User: The target is the bacterial transcriptional repressor SdpR: MNEVFKALSDPTRRRIIQLLGHGERTAGELAASFDMTKPSMSHHFAVLKEAGLIVSRREGQQIFYALNTTVMEDVLARIWDLFGGAESKGRSDT
The starting nanobody, numbered sequentially along its chain, is: QVQLVESGGGLVQAGGSLRLSCAASGIISDFLFVAWYRQDPGKQRALVARIFKDGRTKYDDSVKGRFTISRDNAKNTVHLQMNSLKPEDTAVYYCNAYILHEFGGYWGQGTQVTVSS

In silico complex, binder last:
């Protein structure tokens, strides 16, 4: 759980998760979404992989990233159970 | 903004059944999960059942075998089939949905379920 909190504390890594929520992306496609070098993006991918939140596969010279869907669902449900019921205001409030 | 509207609550005798519905203004299949919670007076909301985007379900132990959560993507709704109801099931039931790209959740206004003995 600490690795997950650390992984999700960074806004870039949260955006990576959001993009991958829409489907698999190459490392190049993800890097193009941010104004960052490939080595800087590779650090973010490594942190997310170490936390178990994303998986990778190589196809030729390309690396594809995807959410670890089961882990992501379980993690976010657990975080929601701990904090989100009181902290999220999806009703008429802002 | 996503809005959730619950319906199907009411008064029922012990041993009876109710079907709760949660209609969403967003596309229900895009939610990471949708859940039903219950709230007893003076207590925090407690999870009853959850259905994930991939179709997996989880239930509180007290309702396993009696309650079934399901999703109808065509009608953009989630349902809670409540069978073999007990007076202990009396509570306000809330629909809850979590959206990954917002890292946040939404609540409905709740629907009262009352089970008389």
């Amino acid at each position: 759980m600490n690795e997950v909190f650390k992984a999700l504390s960074d806004p870039t890594r949260r955006r990576i998760i959001q993009l991958l929520g829409h489907g698999e992306r190459t490392a190049g496609e993800l890097a193009a979404s941010f104004d960052m070098t490939k080595p800087s993006m590779s650090h973010h991918f490594a942190v997310l992989k170490e936390a178990g939140l994303i998986v990778s596969r190589r196809e030729g010279q390309q690396i594809f990233y995807a959410l670890n869907t089961t882990v992501m669902e379980d993690v976010l449900a657990r975080i929601w159970d701990l904090f989100g019921g009181a902290e999220s205001k999806g009703r008429s409030d802002t | 903004q996503v809005q959730l509207v619950e319906s199907g609550g009411g008064l029922v005798q012990a041993g009876g059944s109710l079907r709760l519905s949660c209609a969403a203004s967003g596309i229900i299949s895009d939610f990471l999960f949708v859940a039903w919670y219950r709230q007893d007076p003076g207590k925090q909301r407690a999870l009853v059942a959850r259905i994930f985007k991939d179709g997996r379900t989880k239930y509180d132990d007290s309702v396993k075998g009696r309650f079934t959560i399901s999703r109808d993507n065509a009608k953009n709704t989630v349902h809670l089939q409540m069978n073999s109801l007990k007076p202990e099931d009396t509570a306000v039931y809330y629909c809850n949905a979590y959206i990954l790209h917002e890292f946040g959740g939404y609540w409905g206004q709740g629907t009262q379920v009352t089970v008389s003995s």

Expert: All structures and effects described here come from computational prediction, not from measurement.

User: What does Phe52Trp do in the binder's CDR2?

Expert: It gives a poorer predicted binder. Phe52 lies against the target's helical Glu73 and Ala77, whereas the tryptophan mutant cannot be placed reliably. The larger ring may not fit there, and Phe52 stays.

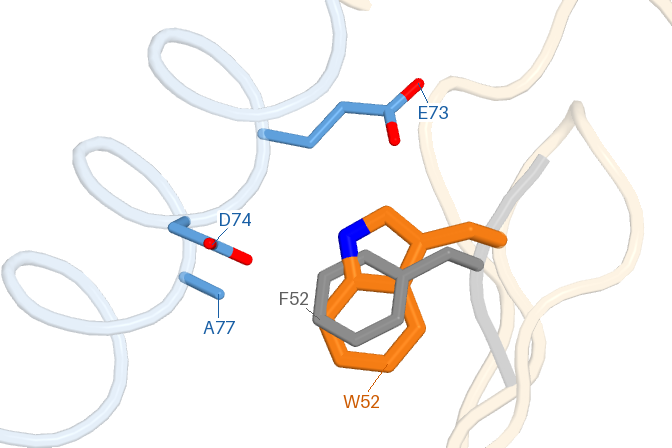
Phe52Trp near target Glu73, Asp74 and Ala77, with the old side chain gray, the new one orange and target residues blue. Each close-up shows one of several predicted models, with close polar atoms joined by dashes; the text counts only contacts that most of the models share.

User: And Phe33Trp, in CDR1?

Expert: Predicted affinity increases greatly. Phe33 contacts target Ala77 and Trp80, and tryptophan also reaches Leu76, probably covering more of this hydrophobic helix face. Elsewhere, binder Tyr37 gains contact with target Gly85, while binder Asn96 loses its hydrogen bond to Trp80. This mutant becomes the baseline.

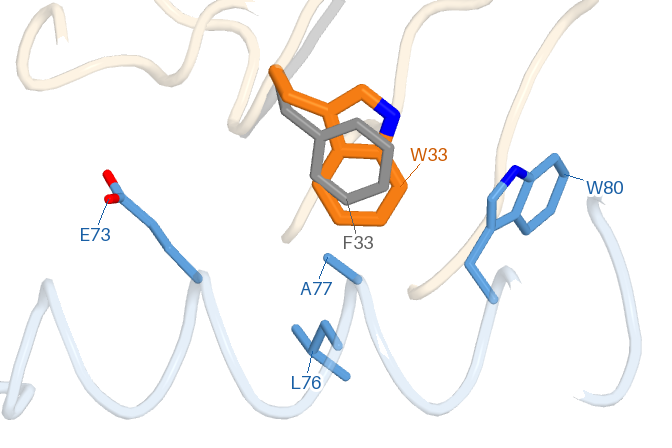
Phe33Trp with target Glu73, Leu76, Ala77 and Trp80.

User: What about Arg50Asp in CDR2?

Expert: The modelled interaction gets much weaker. Arg50 rests on target Ala77 and forms a salt bridge with Asp81. Aspartate leaves the binding arrangement uncertain, plausibly because it turns that attraction into repulsion. The baseline keeps arginine.

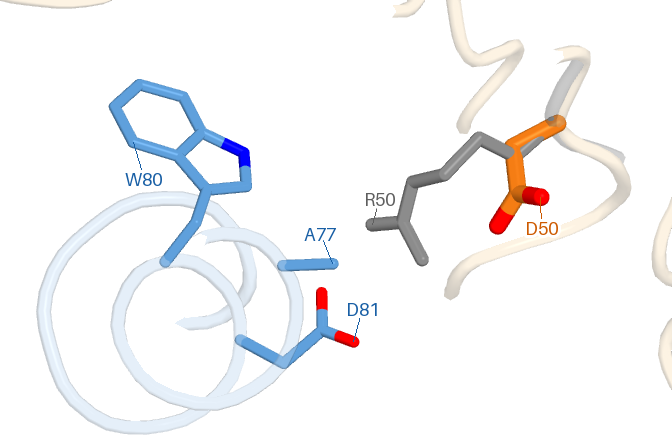
Arg50Asp, laid onto the earlier design's pose, with target Ala77, Trp80 and Asp81.

User: How does Tyr98Ser in CDR3 fare?

Expert: It is expected to hurt badly and is dropped. Tyrosine's ring sits against target Leu76 and Trp80. Little serine presumably cannot replace that surface, and no dependable complex emerges.

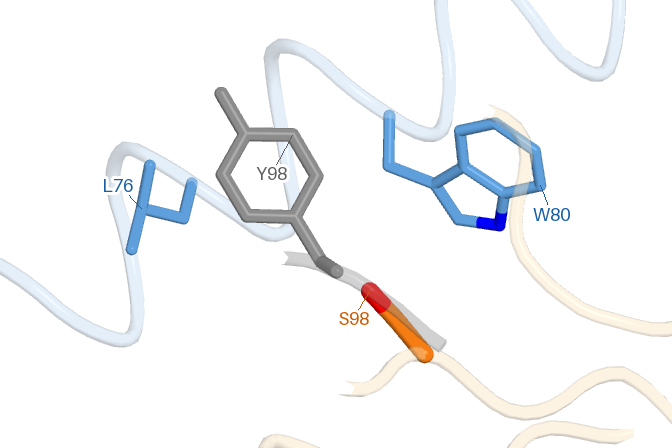
Tyr98Ser beside target Leu76 and Trp80.

User: What happens with His101Asp, also in CDR3?

Expert: This mutant is a better predicted binder and becomes the baseline. Aspartate keeps histidine's backbone hydrogen bond to target Gln18, and adds both a hydrogen bond and packing with His22. A short hydrogen-bond acceptor seems to suit this polar spot. Binder Leu100 also gains a backbone hydrogen bond to Gln18, though Tyr37 loses touch with target Gly85.

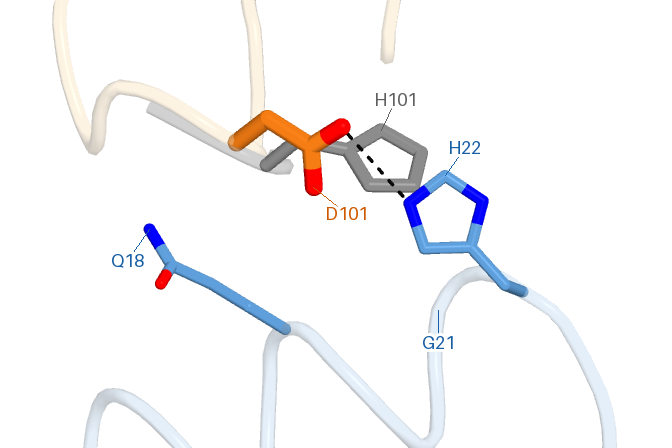
His101Asp with target Gln18, Gly21 and His22.

User: And Phe103Tyr, further along that loop?

Expert: Predicted affinity decreases sharply, so phenylalanine stays. It nestles among target Arg14, Ile17, Gln18 and Leu76, while the tyrosine mutant has no trustworthy placement. That niche may lack room or a partner for the added hydroxyl.

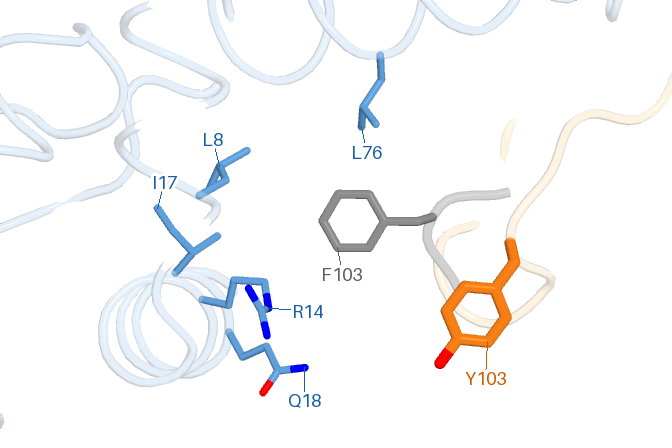
Phe103Tyr among target Leu8, Arg14, Ile17, Gln18 and Leu76.

User: What does Gly105Arg do in CDR3?

Expert: It is predicted to be very harmful and is discarded. Gly105 only grazes target Trp80, so lost contacts hardly explain why the complex becomes uncertain. Arginine may crowd the interface or disturb a loop shape that needs glycine.

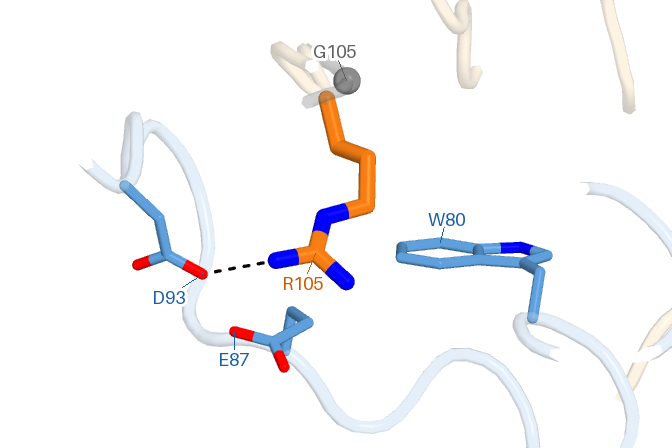
Gly105Arg near target Trp80, Glu87 and Asp93.

User: How about Lys53Asn in CDR2?

Expert: The modelled interaction gets weaker, and lysine remains. It brushes target Gly21 and Glu73, while asparagine brushes only Glu73. Such faint contacts explain little, although losing a positive charge near the glutamate could matter.

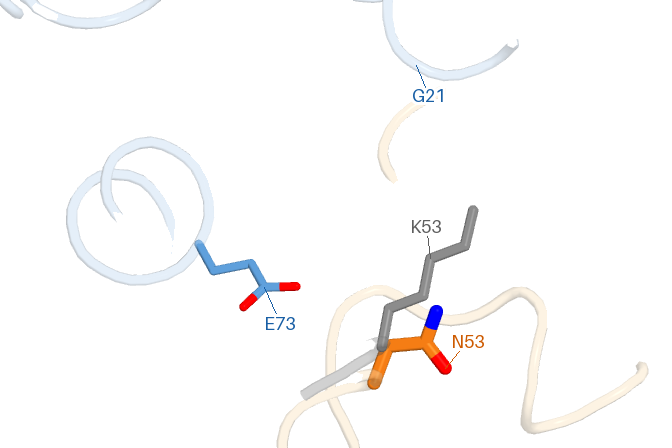
Lys53Asn with target Gly21 and Glu73.

User: And its neighbor, Asp54Ser?

Expert: That substitution is expected to help. Asp54 puts a negative charge close to target Glu73. Serine removes the likely repulsion and hydrogen-bonds to Glu73 through both side chain and backbone. It joins Trp33 and Asp101 in the baseline.

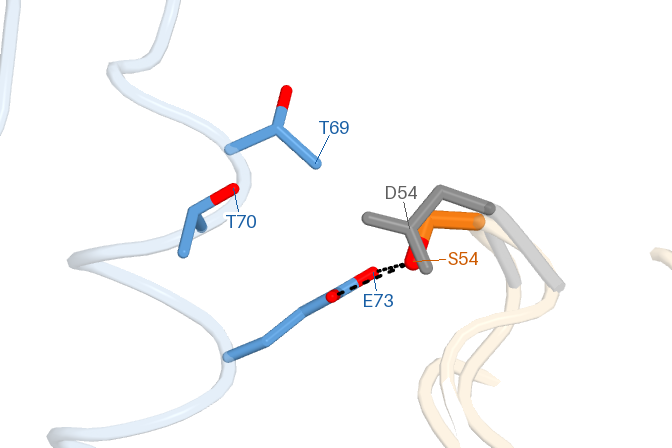
Asp54Ser with target Thr69, Thr70 and Glu73.

User: What comes of Ile99Leu in CDR3?

Expert: Predicted affinity is essentially unchanged. Neither of these similar side chains makes a consistent contact with the target, and the baseline keeps isoleucine.

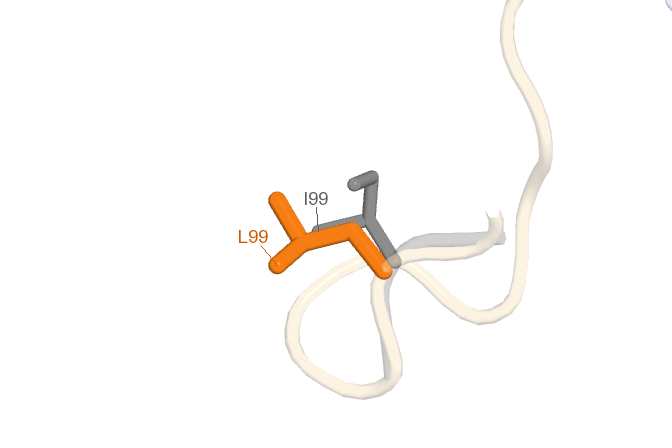
Ile99Leu, with no target residue close enough to draw.

User: What about Tyr98Lys?

Expert: It makes a far poorer predicted binder and is set aside. Lysine retains tyrosine's contact with target Trp80 but misses Leu76, and the nanobody shifts. Binder Tyr37 loses its hydrogen bond to target Asp81, Arg50 leaves target Ala77, and Asn96 leaves Trp80. A flexible, charged chain seems a poor stand-in for the ring.

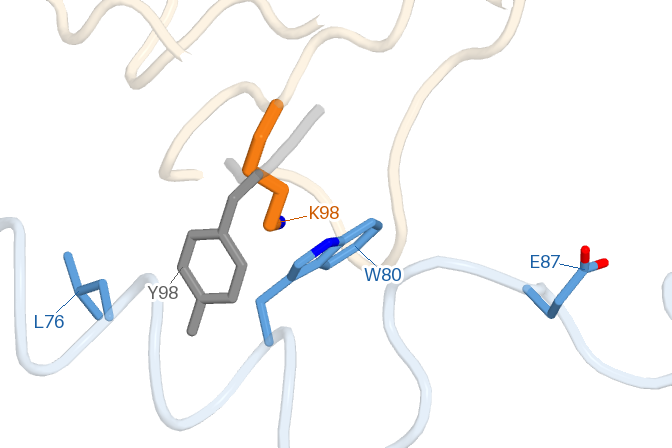
Tyr98Lys with target Leu76, Trp80 and Glu87.

User: How does Val34Thr in CDR1 fare?

Expert: It is predicted to be harmless, but brings no gain, so valine stays. The two residues are similar in shape, and neither steadily engages the target.

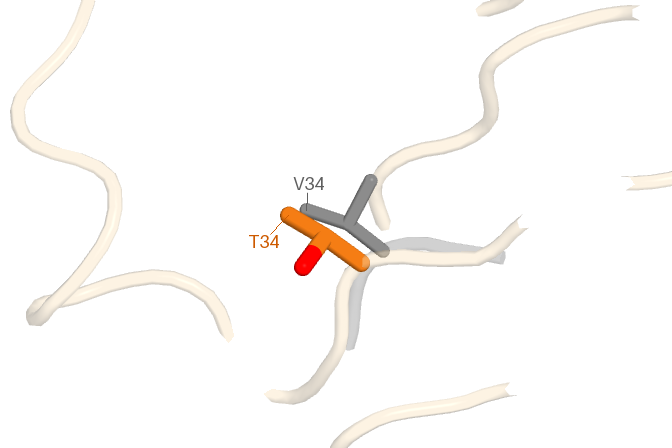
Val34Thr, with no target residue within drawing range.

User: And Gly104Ala in CDR3?

Expert: The modelled interaction stays about as strong. Glycine skims target Trp80, Glu87 and Lys89, while alanine has no lasting contact, suggesting those touches contribute little. The baseline retains glycine.

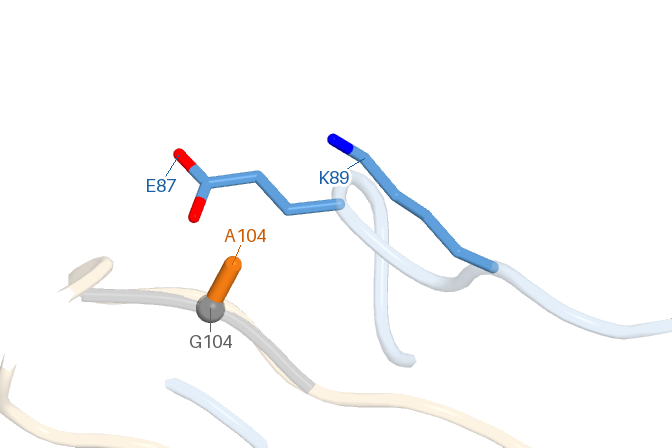
Gly104Ala near target Glu87 and Lys89.

User: What does Asn96Lys do in that loop?

Expert: It is expected to hurt considerably and is not kept. Asn96 lies against target Trp80, and with lysine the nanobody finds no well-defined position. A long, charged side chain may be hard to accommodate beside that ring.

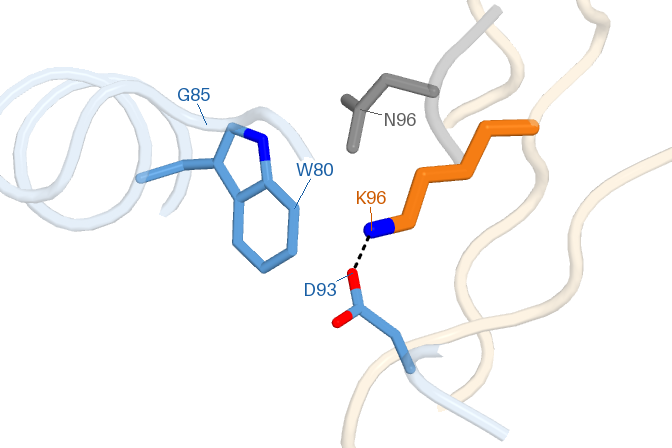
Asn96Lys with target Trp80, Gly85 and Asp93.

User: What happens with Tyr98Leu?

Expert: Predicted affinity decreases steeply, so Tyr98 stays. Leucine still contacts target Leu76 and Trp80, yet the nanobody moves, breaking the links from binder Tyr37 to target Asp81 and binder Arg50 to target Ala77. Together with serine and lysine, this suggests that the position needs a broad aromatic shape, and hydrophobicity alone is insufficient.

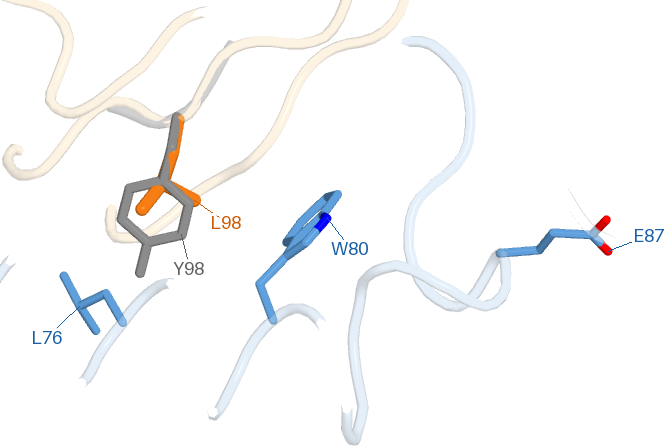
Tyr98Leu with target Leu76, Trp80 and Glu87.

User: How about Asp101Phe?

Expert: The modelled interaction becomes far weaker, and aspartate is retained. Phenylalanine trades the hydrogen bonds with target Gln18 and His22 for packing against Ile17, Gln18 and Leu76. As the nanobody shifts, its Leu100 gains target Leu76 but loses the bond to Gln18, and the Tyr37 and Arg50 links to target Asp81 and Ala77, respectively, break. The ring may be drawing the loop away from its polar partners.

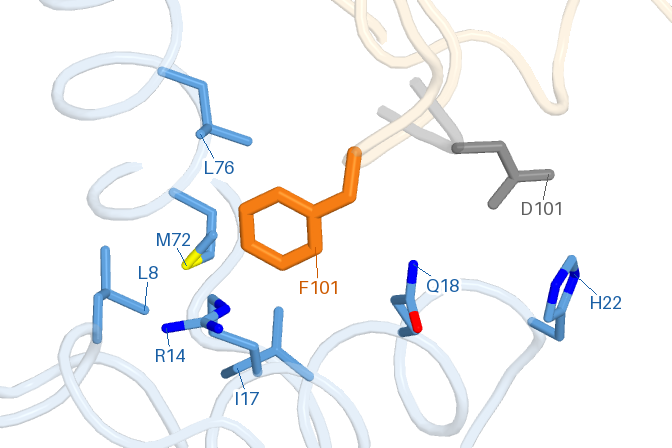
Asp101Phe with target Leu8, Arg14, Ile17, Gln18, His22, Met72 and Leu76.

User: And Phe103Pro?

Expert: This mutant is a much poorer predicted binder and is not adopted. Proline gives up phenylalanine's niche among target Arg14, Ile17, Gln18 and Leu76, and merely grazes Trp80. In the shifted complex, binder Leu100 and Asp101 lose their backbone bonds to target Gln18, and Tyr37 loses its bond to Asp81. Binder Gln44 gains a hydrogen bond to target Glu87 and Leu100 meets Leu76, but binder Arg45 nears the like-charged target Lys89. As with tyrosine, phenylalanine's particular fit appears hard to replace.

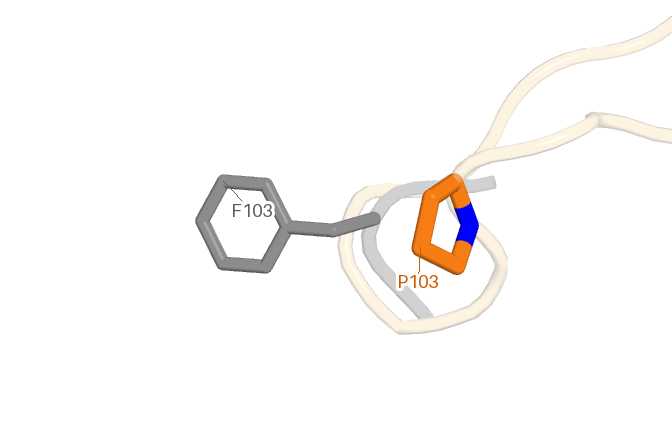
Phe103Pro, with the old binder laid onto the new pose and no target residue close enough to draw.

User: Which design comes out best?

Expert: The one combining Phe33Trp, His101Asp and Asp54Ser, a far better predicted binder than the start, with a confidently modelled interface: QVQLVESGGGLVQAGGSLRLSCAASGIISDFLWVAWYRQDPGKQRALVARIFKSGRTKYDDSVKGRFTISRDNAKNTVHLQMNSLKPEDTAVYYCNAYILDEFGGYWGQGTQVTVSS

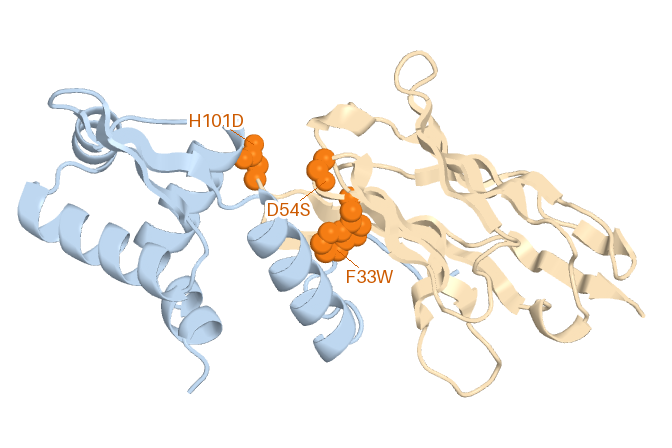
The whole final complex, with the target pale blue, the binder pale orange and the side chains that differ from the start as orange spheres.

User: What does this target want from a binder?

Expert: The predictions favor aromatic cover for the target's Leu76, Ala77 and Trp80, supplied by binder Trp33, Phe52 and Tyr98, with compact Asn96 and framework Tyr37 and Trp107 also meeting Trp80. Binder Phe103 and Leu100 provide nonpolar packing around Ile17 on another target helix.

The target's acidic Glu73, Asp74 and Asp81 favor positive charges or hydrogen-bond donors, as in binder Arg50, Arg56 and Ser54. Near target Gln18 and His22, short, polar Asp101 does best among the residues tried.

In the binder, the predictions argue against acids at 50 or 54, asparagine at 53, and losing the ring at 98. They also disfavor tyrosine or proline at 103 and extra bulk at 52, 96, 101 or 105. Conservative substitutions at 34, 99 and 104 appear tolerated but offer no gain.